# Substitutions in a minibinder against MecA

The target is adapter protein MecA 1/2 from Bacillaceae.

Target sequence: MKLERLTPSQFKIFLTFDDLQERGLSQEKLWDDLPLLQALFHDMMFEASEALNFELVGLLSIKVYLLQAQGMLLYVTQEESDERDDYVEMQVTLDESNELLFEFADFEDMIQLARTTEPLNLNKGKVYYYKDHYYLYFKEQTLDTYGLDNMIAILSEFSSASLIPLAMIEEYGKVVLEKDALQSIRYHFKH

Starting binder: RTVRLRFGRYGLLRAHTLPTRPDPDGDEAEARRLLDLFQRELREAAARAKHITIDLRYRWRPR

Modelled complex:
């Protein structure tokens, strides 16, 4: 299990499939008991918090990426919340396509993504605006160059996978940057 | 395809898929039956999926 603190309110956990199996959870049985899966994530949060001296309080937001052949990558963010209910909300996104669509709450996060990915020469992408959010789209050819799991891991540091289908955003949204979006953003927001 | 679940203090109180609306006052036995059905459907869909992400939100509670 590899741990890394990212910010005062965020850290990441990487687990190999061997690490998961040691905890009683194989890749084949991942979906057999969702309450057990949630309980495992809770135990991992506790272990990571102690190892990093990260005090967990309030609402947690956890993004989990199943990296094919590698393992599981978790981004843990501590959030402010005034929700009273004692529920766990789990949202599972199953993507059968070889393209990515990510939702950004703030355009500043997209600028940071563009800066962070400059050493990787990741210059492509298409940007939409729809219902108060920006969306960054990558087609399959871009993913072939960088590897899908790596792209998901990087994008997830700045954004969330879209809950809205691309077709809706194409029909009702607005194109902001037609192509080479990360290159364009770097050019206009250099500093 | 995105699936949203809500778990109560003692397990799943309800399950839904987008655009399915959550049921805040559901029967726990009903929620357990829906969870079992959902887990089977999720397992089958996950076998066809190329990429899987999970987004969790919950209030932290010490052991």

All structures and binding outcomes here are computed predictions, not experimental measurements.

## F7I, A46L and R57E

Introduce F7I, A46L and R57E and what you get is a decline in predicted binding. In the starting binder, Phe7 rests against target Leu34, Pro35 and Met90, Ala46 meets target Trp31, and Arg57 forms a salt bridge with target Glu79. Reversing that charge could cause repulsion, but the mutant cannot be placed reliably, and any of the substitutions could be responsible.

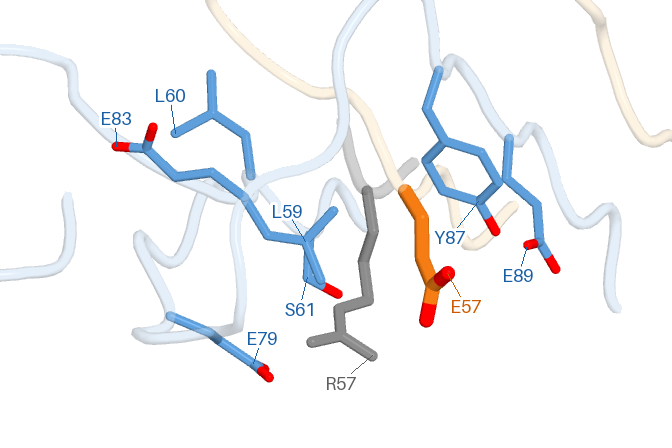
R57E, with the old side chain gray, the new one orange, and target residues including Ser61, Glu79 and Glu89 blue. Throughout, dashed lines are the polar contacts of just the one model drawn; the text goes by what most predictions agree on, which may be fewer bonds.

## F7I, K50R and W60Q

With F7I, K50R and W60Q in place, modelled engagement is worse than for the best design so far. Binder Lys50 bonds through its backbone, which arginine could also do. Losing the rings of binder Phe7 and Trp60 seems costlier, since the latter nestles among target His42, Met45, Phe46, Leu56 and Leu60, but no dependable structure confirms this.

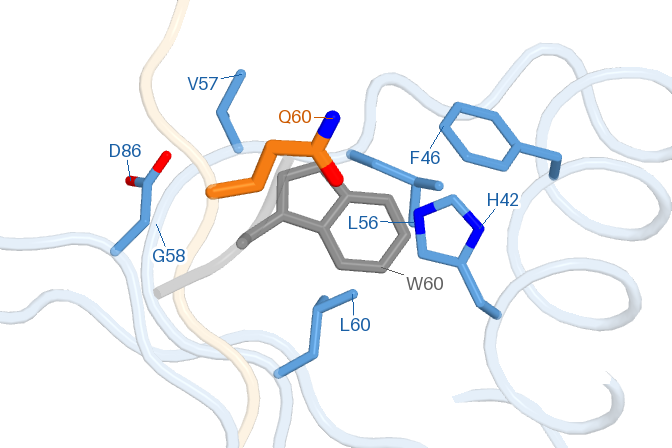
W60Q beside target His42, Phe46, Leu56 and Leu60.

## T53W

When introduced into this binder, T53W has essentially no effect on predicted binding. This third-strand position keeps its contact with target Tyr65 and backbone bond to Thr93, while the larger ring also reaches target Thr93 and Asp95. Neighboring binder residues gain contacts too, yet no benefit follows, so threonine stays.

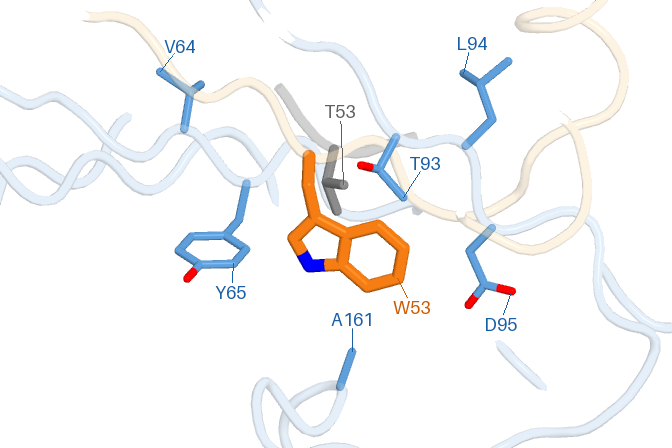
T53W near target Tyr65, Thr93 and Asp95.

## L13I

The L13I mutant is about level with the best design so far in computed binding. Neither side chain makes lasting target contact from this spot on the binder's second strand, which may explain the indifference. Leucine is retained.

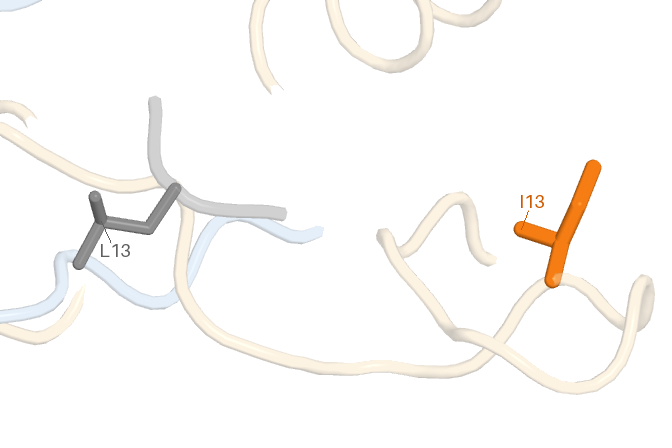
L13I, with the old binder laid onto the new pose and no target residue close enough to draw.

## Y58W

Incorporating Y58W is expected to reduce affinity. Binder Tyr58, on the third strand, lies against target Leu60, Ile62 and Val88. Tryptophan may be too bulky for that space, though its placement is unresolved.

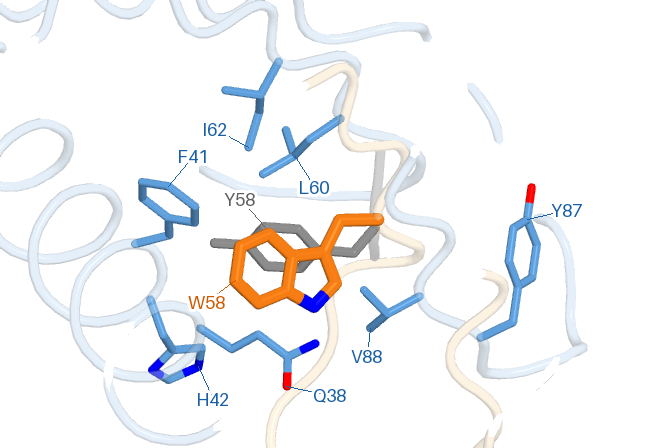
Y58W among target Leu60, Ile62 and Val88.

## Q39I and R63I

Once Q39I and R63I are made, the binder is predicted to hold the target more loosely. Gln39, on the binder's helix, hydrogen-bonds to the backbone of target Asp32 and Leu34, whereas the binder's terminal Arg63 has no stable partner. An isoleucine side chain cannot make those bonds, a plausible cause that this uncertainly positioned double mutant cannot establish.

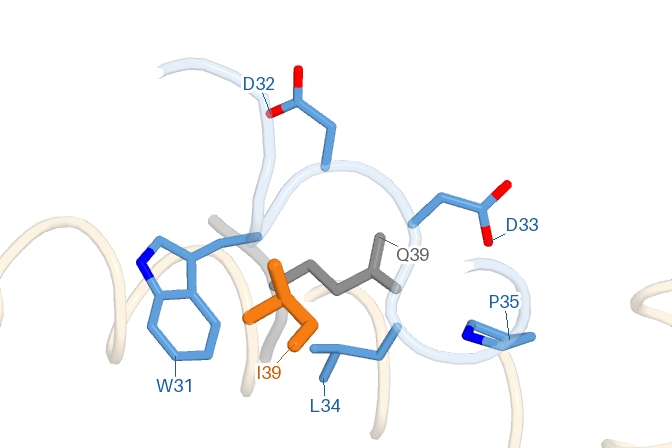
Q39I laid onto the earlier design's pose, near target Asp32, Asp33 and Leu34.

## Y58A

Introduce Y58A and the result is a drop in predicted binding, with no well-defined complex. Alanine probably leaves a gap against target Leu60, Ile62 and Val88. Since tryptophan also fares worse, the site seems to suit tyrosine's size and shape.

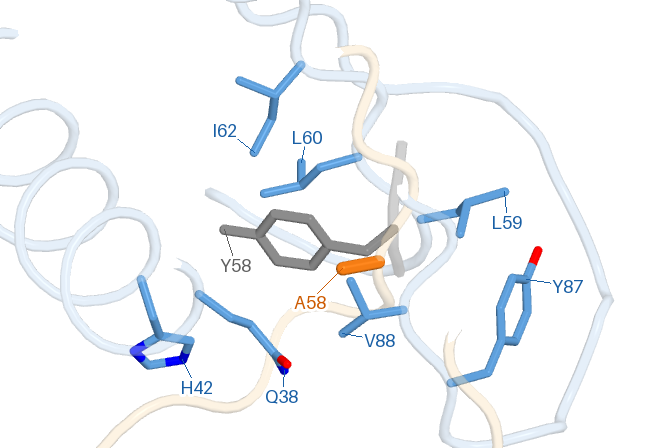
Y58A beside target His42, Leu60, Ile62 and Val88.

## W60F

With W60F in place, the target is engaged less well in the model than by the best design so far. The mutant's geometry is uncertain, but the smaller ring in this binder loop may cover less of the patch around target Met45, Phe46 and Leu56. Being aromatic is apparently not enough.

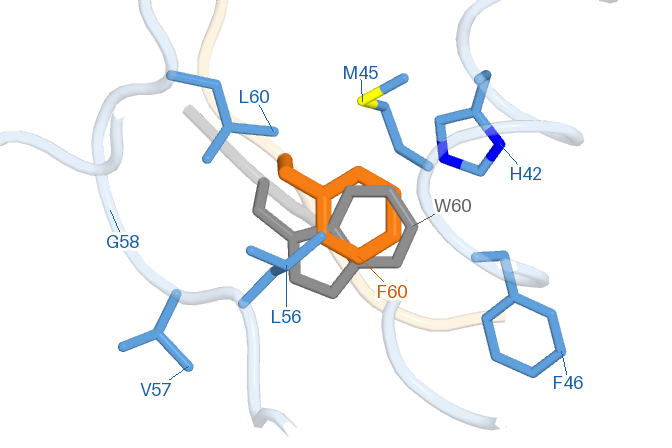
W60F near target Met45, Phe46 and Leu56.

## A46S and L56I

When introduced together, A46S and L56I impair predicted binding. Serine adds polarity where binder Ala46 meets target Trp31. Isoleucine moves the branch point of binder Leu56, which fits against target Phe41, Ile62 and Met90. Either could disturb hydrophobic packing, and there is no trustworthy arrangement to inspect.

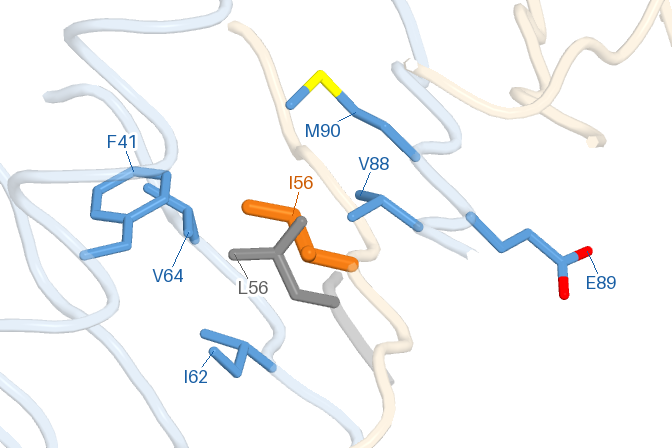
L56I among target Phe41, Ile62 and Met90.

## R59K and R61G

The R59K/R61G mutant is a weaker predicted binder than the best design so far, still the starting sequence. Binder Arg59 hydrogen-bonds to the backbone of target Glu83, and binder Arg61 pairs with target Asp86. Lysine has less reach and glycine cannot form that salt bridge, so both may matter, although the new contacts cannot be read reliably.

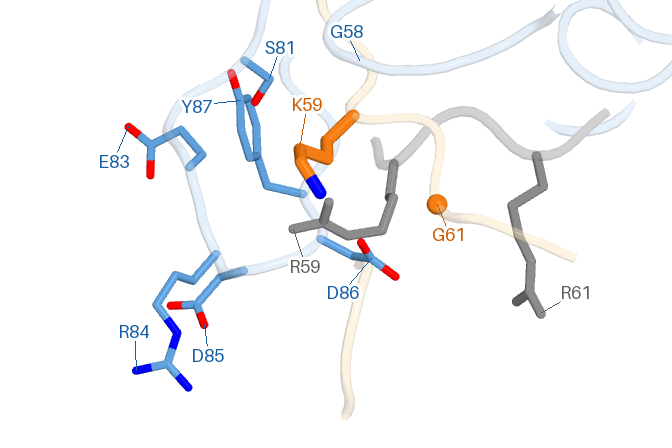
R59K and R61G near target Glu83, Asp85 and Asp86.

## G8N, A15I and H51R

Incorporating G8N, A15I and H51R is expected to boost affinity. Binder Asn8 and Ile15 make no persistent target contact. Binder Arg51 keeps histidine's backbone pairing with target Asp95 and contact with Leu148, and adds a hydrogen bond to the backbone of target Glu99. Its longer reach is a plausible explanation, though not isolated here. All three substitutions are carried forward.

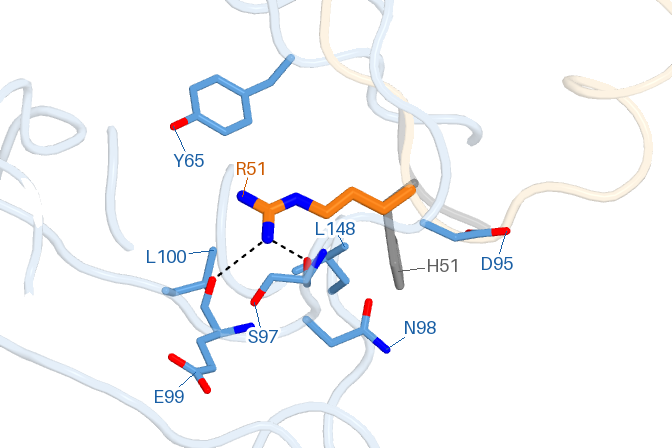
H51R beside target Asp95, Glu99 and Leu148.

## L5F and Q39N

Once L5F and Q39N are added, the binder is predicted to bind far more loosely, and its position becomes uncertain. Phenylalanine may crowd target Leu34 and Met90, where the binder's first-strand Leu5 sits. Asparagine, shorter than glutamine, may fall short of the target backbone at Asp32 and Leu34.

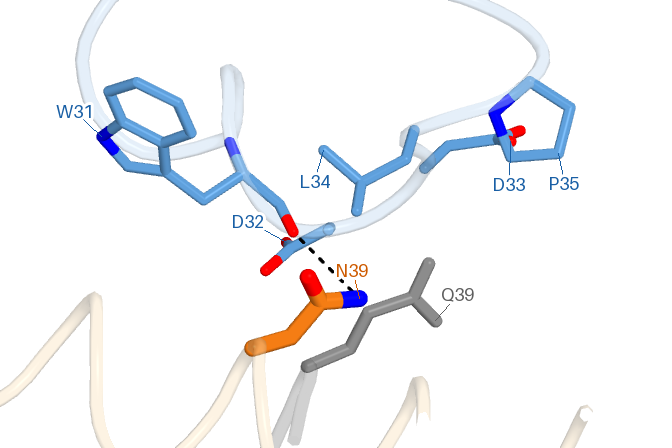
Q39N near target Asp32, Asp33 and Leu34.

## L5V and P19V

Introduce L5V and P19V and what you get is a large improvement in predicted binding. The binder shifts: its position 5 leaves target Leu34 and Met90, its Val19 meets target Glu89, and its Leu12 pairs with the backbone of target Glu96.

The binder's second strand appears to be replacing its first at the interface. Proline lacks the backbone hydrogen needed for regular strand pairing, so valine could favor the second strand, while shortening Leu5 could release the first. The substitutions are not tested apart, and both are kept.

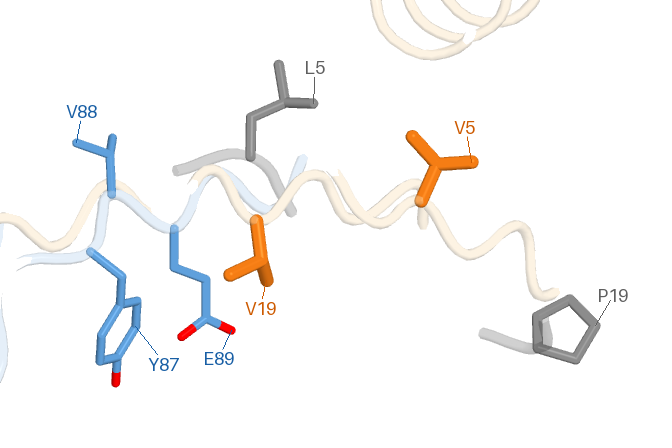
L5V and P19V, with the old binder laid onto the new pose and target Tyr87, Val88 and Glu89 drawn.

## A46W

With A46W in place, modelled engagement is far worse than for the best design so far. Binder Ala46 faces target Trp31 from the helix, probably leaving little room for a large ring, though no credible complex emerges to show a clash.

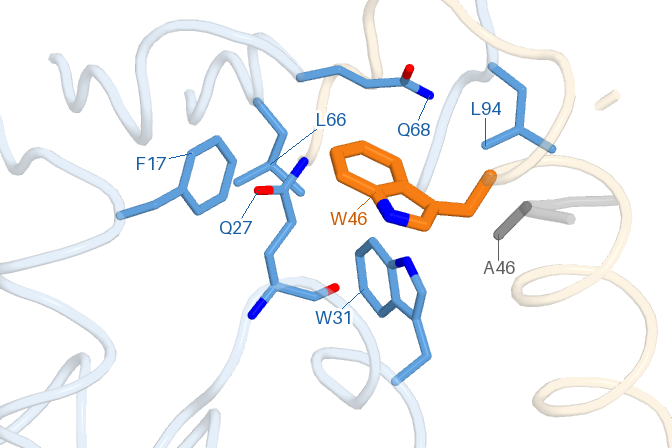
A46W near target Trp31, Leu66 and Leu94.

## A49I and R61Y

When introduced into this binder, A49I and R61Y severely impair predicted binding. In the binder's loops, Ile49 still touches target Leu94, while Tyr61 trades the salt bridge with target Asp86 for contact with His42. The binder also moves, its Leu12 leaving target Glu96 and its Arg1 regaining target Leu94. This suggests a return toward the earlier strand arrangement, which either substitution might cause.

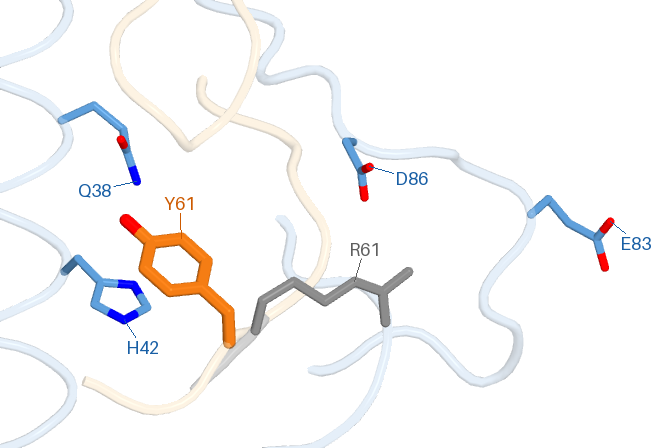
R61Y with target His42 and Asp86.

## I15V

The I15V mutant is a stronger predicted binder than the best design so far, and is carried forward. Both side chains touch target Gln91, but with valine, binder Thr17 also hydrogen-bonds to that residue and binder Ile54 reaches target Phe41. The smaller side chain may let the second strand settle more comfortably.

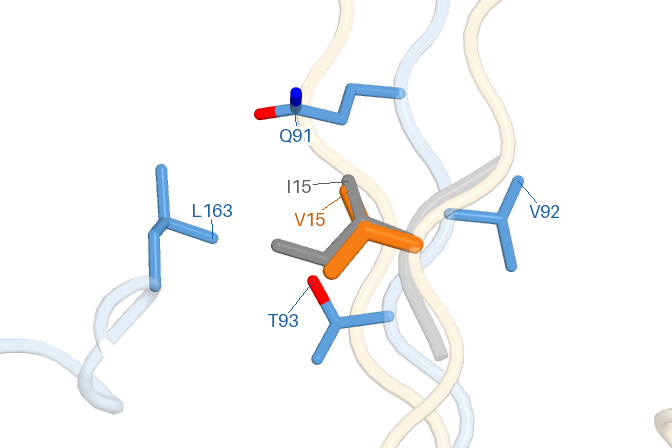
I15V beside target Gln91, Val92 and Thr93.

## R51K and I54V

Incorporating R51K and I54V is expected to reduce affinity, so neither is kept. Binder Lys51 retains backbone pairing with target Asp95 but loses arginine's salt bridge to it, along with hydrogen bonds to target Ser97 and Glu99 and packing against Leu100, Leu148 and Ile152. Binder Val54 no longer reaches target Phe41. Both seemingly conservative substitutions shed contacts, and either may contribute.

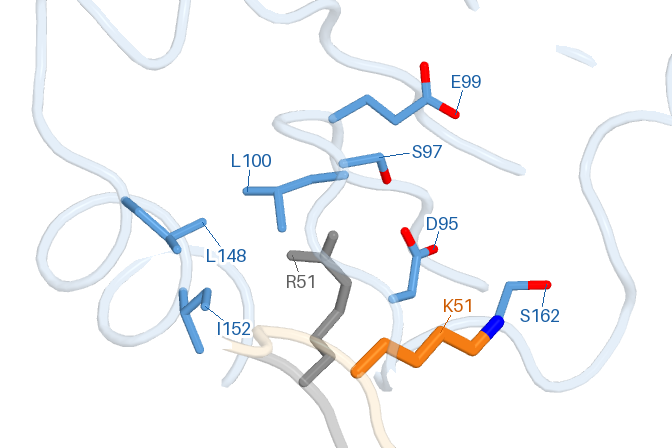
R51K among target Asp95, Ser97, Glu99 and Leu148.

## What this target wants from a binder

The best design overall carries L5V, G8N, A15V, P19V and H51R, and is predicted to bind far better than the start.

Final sequence: RTVRVRFNRYGLLRVHTLVTRPDPDGDEAEARRLLDLFQRELREAAARAKRITIDLRYRWRPR

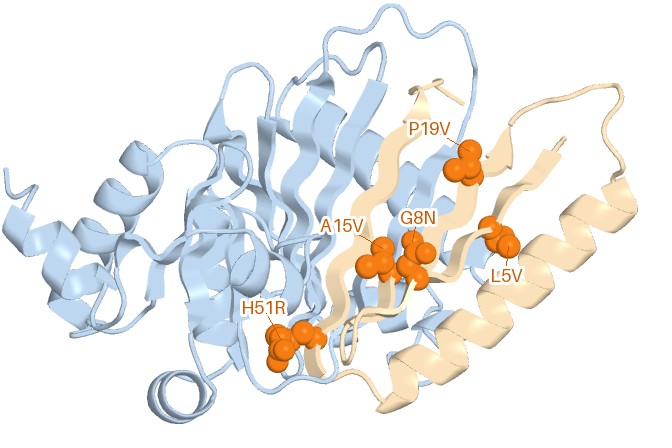
The final complex, with the target pale blue, the binder pale orange and side chains that differ from the start as orange spheres.

The predictions favor extensive backbone pairing. Binder residues 12–20 run along target Val88 to Glu96, while binder residues 50–60 pair with that same segment and with target Gly58 to Leu66. The best arrangement has valine at binder positions 5, 15 and 19, leaving the paired part of the second strand free of proline.

For hydrophobic packing, they favor binder Leu42, Ile52, Ile54 and Leu56, a small Ala46 against target Trp31, and tyrosine and tryptophan at binder positions 58 and 60. For polar contacts, they favor binder Gln39 reaching the target backbone, and arginines at 51, 57 and 61 facing target Asp95, Glu79 and Asp86.

They argue most clearly against tryptophan at binder position 46, resizing Tyr58 and shrinking Trp60. Replacing Gln39 or those arginines also looks unfavorable, though that evidence comes only from combined substitutions.